Designing an antibody against Arabidopsis GNAT10

A protein surface rich in lysine and arginine poses an awkward chemical problem. Those side chains are flexible and comfortable in water, and a binder has to compensate them for the water it displaces. This site on the chloroplastic GCN5-related N-acetyltransferase 10 (GNAT10) of Arabidopsis thaliana combined a basic loop with helices bearing charged, polar and greasy groups.

The target sequence was: CASTESLTSLTQNNAAEIELKYLVSQHGWDVRRLNRDDEDEIRRVSLVQAEAFHIPLALFDDFFFMFFQAEVLSALLYKLKNSPPDRYACLVAEQTSETETLSSSSVVGVVDVTAQTESSVLRYFPGVEEYLYVSGLAVSKSQRRKKMASTLLKACDVLCYLWGFKLLALRAYEDDAAARNLYSNAGYSVVETDPLWTSTWIGRKRRVLMSKRFS

The starting binder was an antibody Fv: VH: EVQLVESGGGLVQPGGSLRLSCAASGFTFSDYYIHWVRQAPGKGLEWVAYISPSSGYTYYADSVKGRFTISADTSKNTAYLQMNSLRAEDTAVYYCAREWDLPDAFDIWGQGTLVTVSS VL: DIQMTQSPSSLSASVGDRVTITCRASQSISSYLAWYQQKPGKAPKLLIYAASSLQSGVPSRFSGSRSGTDFTLTISSLQPEDFATYYCQQSYSTPYTFGQGTKVEIK

Nothing here was measured: the structures were computed, and every verdict on binding was inferred from them. Binder residues carry the label VH or VL, and unlabelled residues belong to the target. Numbering runs sequentially along each chain. Each mutant was built on, and compared with, the best design so far, called the incumbent.

In the starting model, VH E99 and VH D104 formed salt bridges with K147. VH Y33, VH Y50, VH Y57 and VL Y96 gathered around H27, while VL Y32 and VL Y92 rested against K154.

1. The substitution VL S28→Y was predicted to be severely damaging. The original serine, in CDR-L1, had no consistent contact with the target, and the mutant could not be placed reliably. A large ring may have been hard to accommodate here, but there were no trustworthy contacts to confirm that. The starting design remained the incumbent.

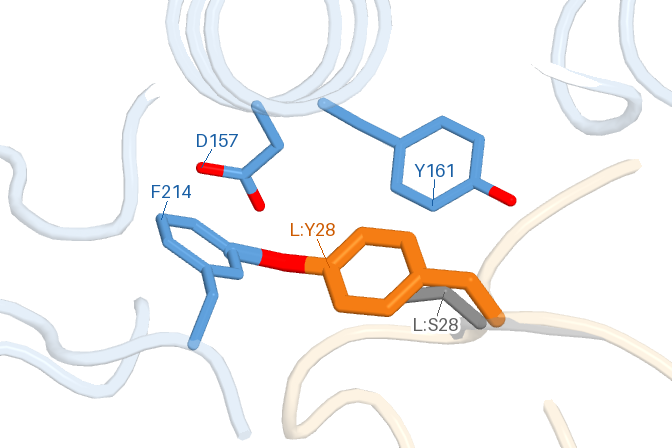
VL S28→Y is shown near target D157, Y161 and F214, with the old binder laid onto the new pose, the old side chain gray, the new one orange and target residues blue. Throughout, dashed lines are the polar contacts of just the one model drawn; the description keeps to bonds found in a majority of the models.

2. Together, VH S54→D and VH D104→E were predicted to be neutral. In CDR-H2, the new aspartate turned a glancing contact with K146 into a salt bridge. In CDR-H3, the longer glutamate exchanged the bridge to K147 for one to K154 and hydrogen-bonded to S150. The acids found partners, but the rearrangement brought no net advantage and was not kept.

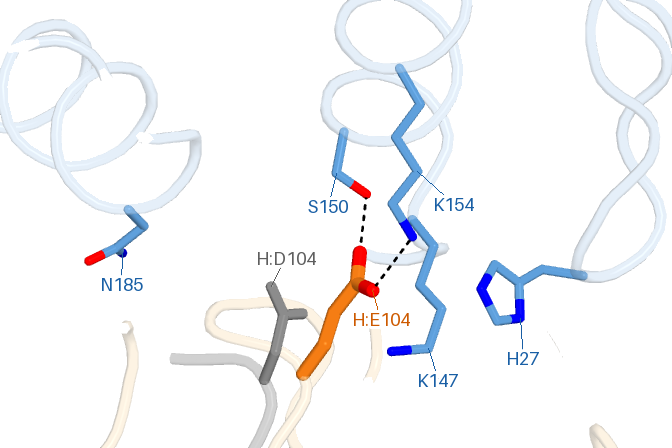
VH D104→E is shown with target H27, K147, S150, K154 and N185.

3. Pairing VH G56→S with VL Y92→W was predicted to be strongly beneficial. VH position 56 had no lasting contact before or after. In CDR-L3, tryptophan preserved the tyrosine's packing and backbone hydrogen bond with K154, spread onto D157 and V158, and added a backbone hydrogen bond to Q26. The binder shifted, and VH D101 and VH L102 engaged S150. Wider coverage of the helix by the larger ring seemed the likeliest explanation, although neither substitution was tested alone. This mutant became the incumbent.

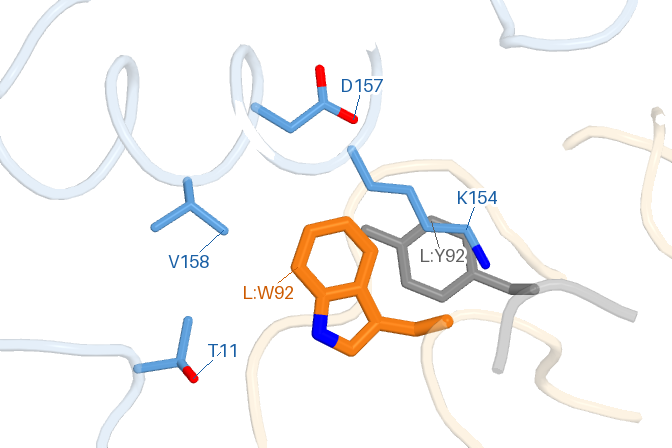
VL Y92→W is shown with target T11, K154, D157 and V158.

4. A mutant carrying VH S54→Y, VH W100→Q, VL S28→M and VL S30→N was predicted to be highly deleterious. VH Y54 gained packing against R145 and K146, while VH Q100 gave up the tryptophan's contact with R145. In CDR-L1, VL M28 lay against F214 and S215 instead of Y161, and VL N30 kept a hydrogen bond to D157 but lost those to K212 and Y161. The binder moved, and loosening this loop from the helix may have outweighed the gains. The incumbent stood.

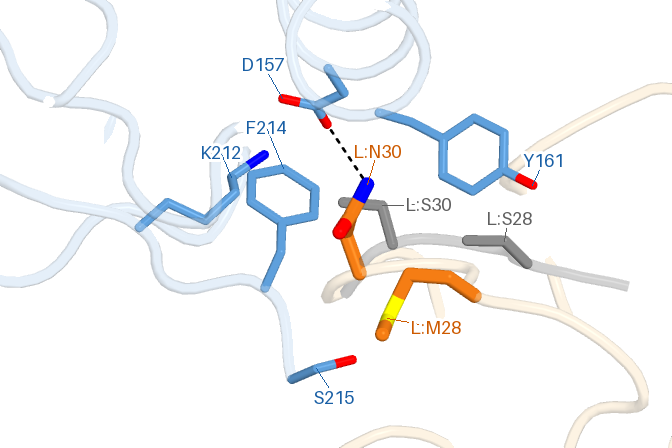
VL S30→N and VL S28→M are shown with target D157, Y161, K212, F214 and S215.

5. The combination of VH D101→Q, VH D104→Y, VL S28→V and VL Y49→K was predicted to be severely damaging. In the incumbent, VH D101 had hydrogen-bonded to K147 and S150, and VH D104 had bridged K147 and K154. VL S28 had touched Y161, and the framework residue VL Y49 had grazed N185. The mutant had no dependable modelled arrangement and was discarded. Removing acids and adding a lysine opposite a basic surface was a plausible cause, though no single substitution could be blamed.

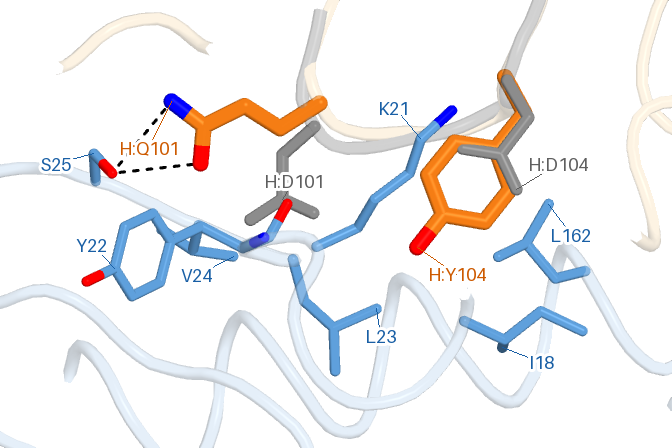
VH D101→Q and VH D104→Y are shown near target I18, K21, Y22 and L162, with the old binder laid onto the new pose.

6. In CDR-H2, VH P53→S, VH S55→G and VH Y59→S were predicted to be tolerated, with no net gain. VH position 53 went from brushing R145 to brushing K146, and the other two made no sustained contact in either form. Their peripheral placement probably explained the indifference, and the substitutions were not carried forward.

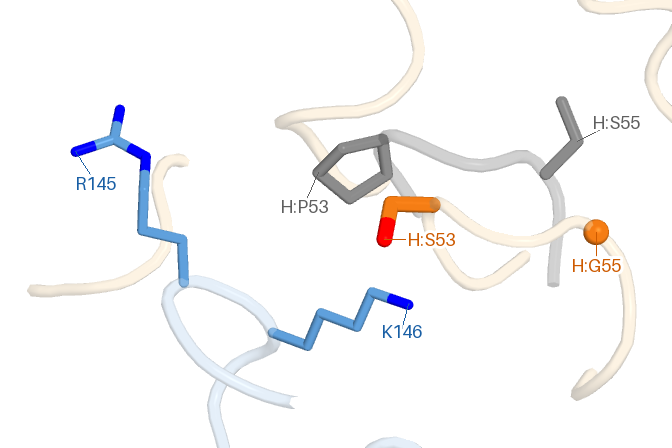
VH P53→S and VH S55→G are shown with target R145 and K146.

7. As a set, VH S52→D, VH S54→D, VH S56→G, VH D104→E and VL T94→E were predicted to be slightly advantageous. VH D52 formed a salt bridge with K146 where serine had been idle. VH E104 retained the bridges to K147 and K154 and added packing against K147. VL E94, replacing a loosely engaged threonine, lay against Q26 and hydrogen-bonded to the H27 backbone. VH D54 only skimmed K146, and the restored VH G56 had no regular partner. Losses elsewhere, including the bridge from VH D31 to R145, may have limited the benefit of the added charge. All five entered the new incumbent.

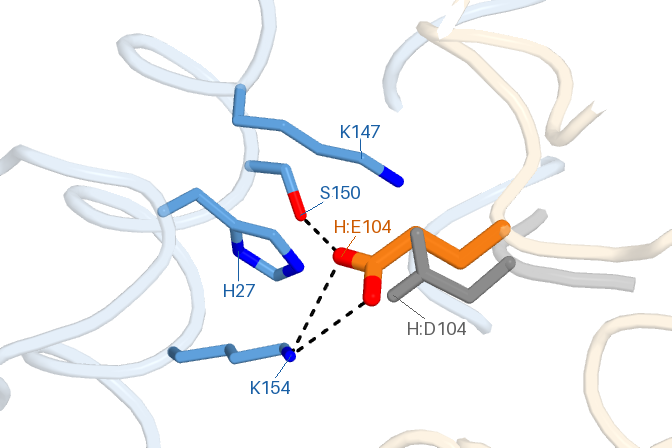
VH D104→E is shown with target H27, K147, S150 and K154.

8. Shortening an acid with VL E94→D was predicted to be neutral. Aspartate still lay against Q26, and it replaced the hydrogen bond to H27 with one to Q26 and a backbone pairing with C1. Nearby, VL W92 lost its backbone bond to Q26. The exchanges apparently balanced, and the incumbent kept its glutamate.

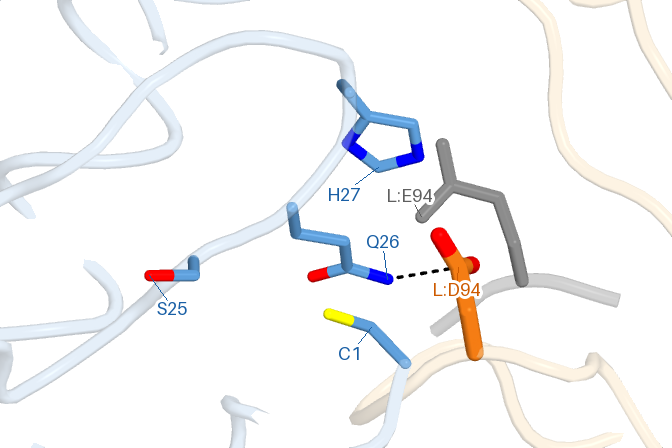
VL E94→D is shown with target C1, S25, Q26 and H27.

9. The mutant with VL A50→S, VL S93→D and VL E94→T was predicted to be tolerated but no better. VL S50, in CDR-L2, gained a hydrogen bond to the N185 backbone. VL D93 touched C1 and bonded to S3 and Q26, where serine had only grazed Q26. VL T94, however, surrendered the glutamate's hold on Q26 and H27, perhaps cancelling those gains. The incumbent was unchanged.

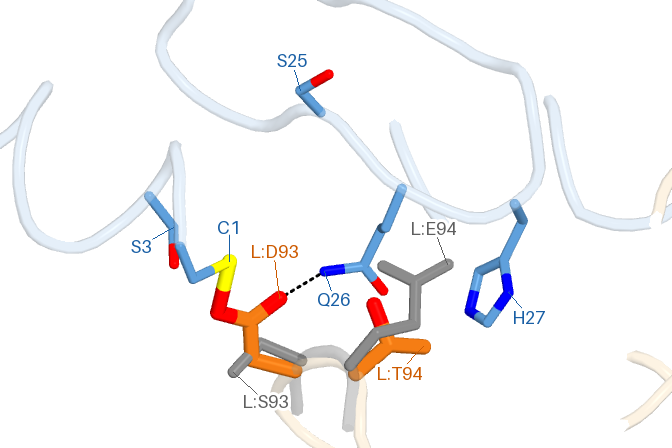
VL E94→T and VL S93→D are shown with target C1, S3, S25, Q26 and H27.

10. Combining VH L102→M with VL S93→D and VL E94→T was predicted to be neutral. The CDR-H3 leucine had rested on S150 and L182, whereas methionine rested on S150, N185 and A186, suggesting that another flexible hydrophobic side chain could serve here. VL D93 again bonded to Q26 as VL T94 disengaged. None of these was retained.

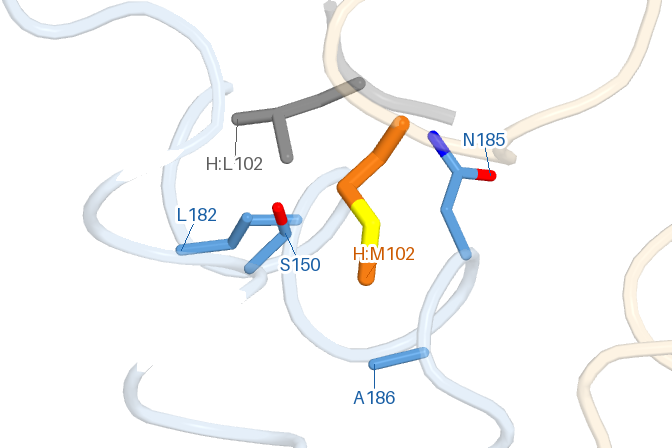
VH L102→M is shown with target S150, L182, N185 and A186.

11. On its own, VL S93→D was predicted to be deleterious. The aspartate turned a faint contact with Q26 into a hydrogen bond, but VL E94 lost its packing against that residue and VL S31 lost its bond to K212. Both mutants that had tolerated this aspartate carried threonine next door, so adjacent acids may have repelled each other or competed for Q26. The incumbent kept its serine.

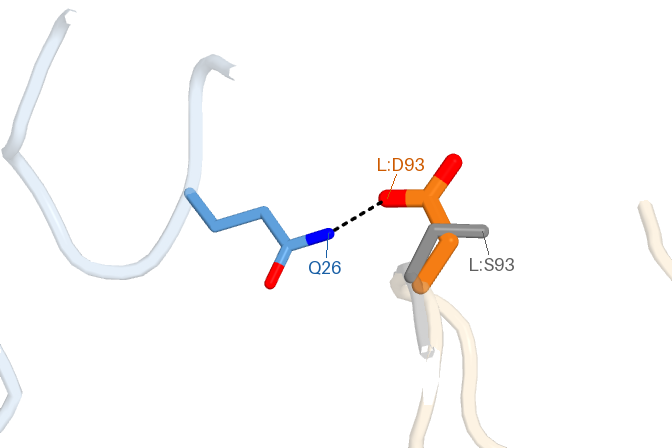
VL S93→D is shown with target Q26.

12. In CDR-L1, VL S28→T, VL S31→T and VL Y32→W were jointly predicted to be beneficial. VL T28 stayed against Y161 and added a hydrogen bond to it. VL T31 preserved the bonds to K212 and the A186 backbone while gaining packing against G187 and K212. VL W32 extended the tyrosine's contact with K154 to S150 and A186, and hydrogen-bonded to D157. Each added nonpolar surface while retaining a polar group, which probably suited this mixed patch, though their contributions could not be separated. This mutant became the incumbent.

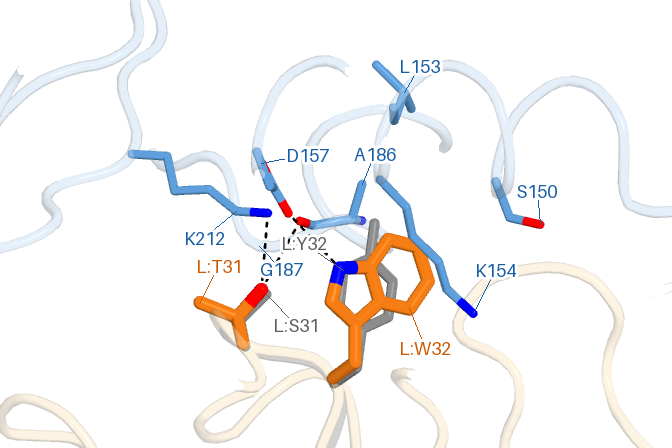
VL Y32→W and VL S31→T are shown with target S150, L153, K154, D157, A186, G187 and K212.

13. Removing a CDR-H2 ring with VH Y57→S was predicted to be neutral. Tyrosine had covered H27 and G28, which serine scarcely reached, and VH D52 lost a salt bridge to R144. The contacts did not explain why these losses cost so little. The incumbent kept the tyrosine.

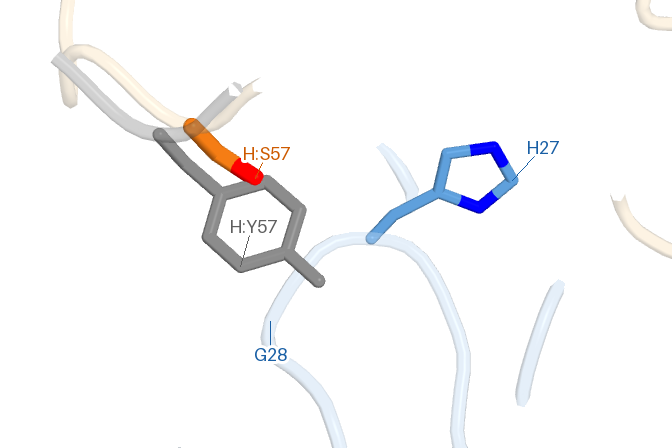
VH Y57→S is shown with target H27 and G28.

14. The pair VH Y33→E and VH L102→H was predicted to be damaging. In CDR-H1, glutamate maintained the tyrosine's contacts with H27, K146 and K147 and added a hydrogen bond to H27. Histidine touched only N185, whereas leucine had covered S150, L182, N185 and A186 and made a backbone bond to N185. VH E104 also lost its bridge to K147. Poorer hydrophobic packing or crowding of acids around K147 could have been responsible, and the mutant was dropped.

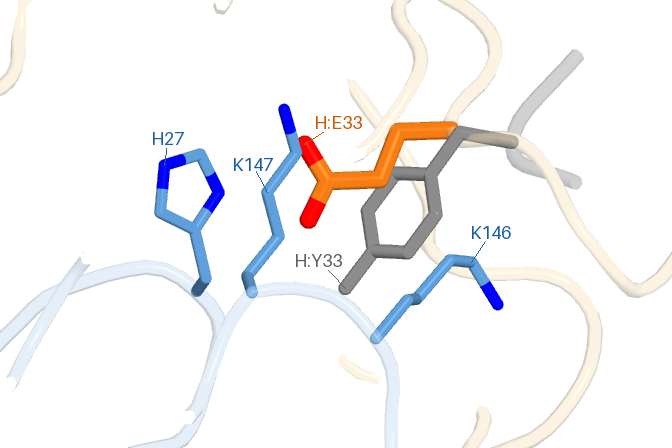
VH Y33→E is shown with target H27, K146 and K147.

The best design overall was mutant 12: VH: EVQLVESGGGLVQPGGSLRLSCAASGFTFSDYYIHWVRQAPGKGLEWVAYIDPDSGYTYYADSVKGRFTISADTSKNTAYLQMNSLRAEDTAVYYCAREWDLPEAFDIWGQGTLVTVSS VL: DIQMTQSPSSLSASVGDRVTITCRASQTISTWLAWYQQKPGKAPKLLIYAASSLQSGVPSRFSGSRSGTDFTLTISSLQPEDFATYYCQQSWSEPYTFGQGTKVEIK

It differed from the start by VH S52→D, VH S54→D, VH D104→E, VL S28→T, VL S31→T, VL Y32→W, VL Y92→W and VL T94→E. Together these were predicted to be strongly advantageous, and the interface was modelled with confidence.

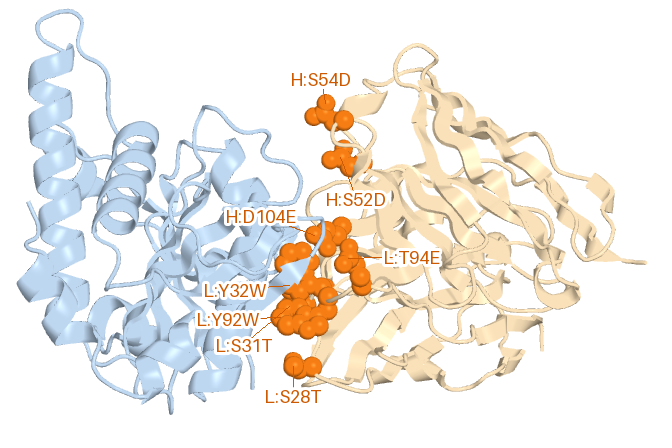
The whole final complex is shown with the target pale blue, the binder pale orange and the side chains that differ from the start as orange spheres.

The predictions favored a binder that met the basic residues with well-placed acids: VH D52 at R144 and K146, VH E99 and VH D101 at K147, and an acid at VH position 104 between K147 and K154. Along the helices they favored broad aromatic surfaces at VL positions 32 and 92, small hydroxyl-bearing residues at VL positions 28, 30 and 31, and leucine or methionine at VH position 102. Tyrosines surrounded H27, although VH Y57 was dispensable. Most of these preferences were inferred from substitutions made in groups.

The predictions disfavored a bulky ring at VL position 28 and neighbouring acids at VL positions 93 and 94. Less directly, they argued against stripping acids from CDR-H3 or placing a polar ring at VH position 102. An extra hydrogen bond or salt bridge was often offset by a loss elsewhere, and the clearest predicted gains came when packing grew while existing polar contacts survived.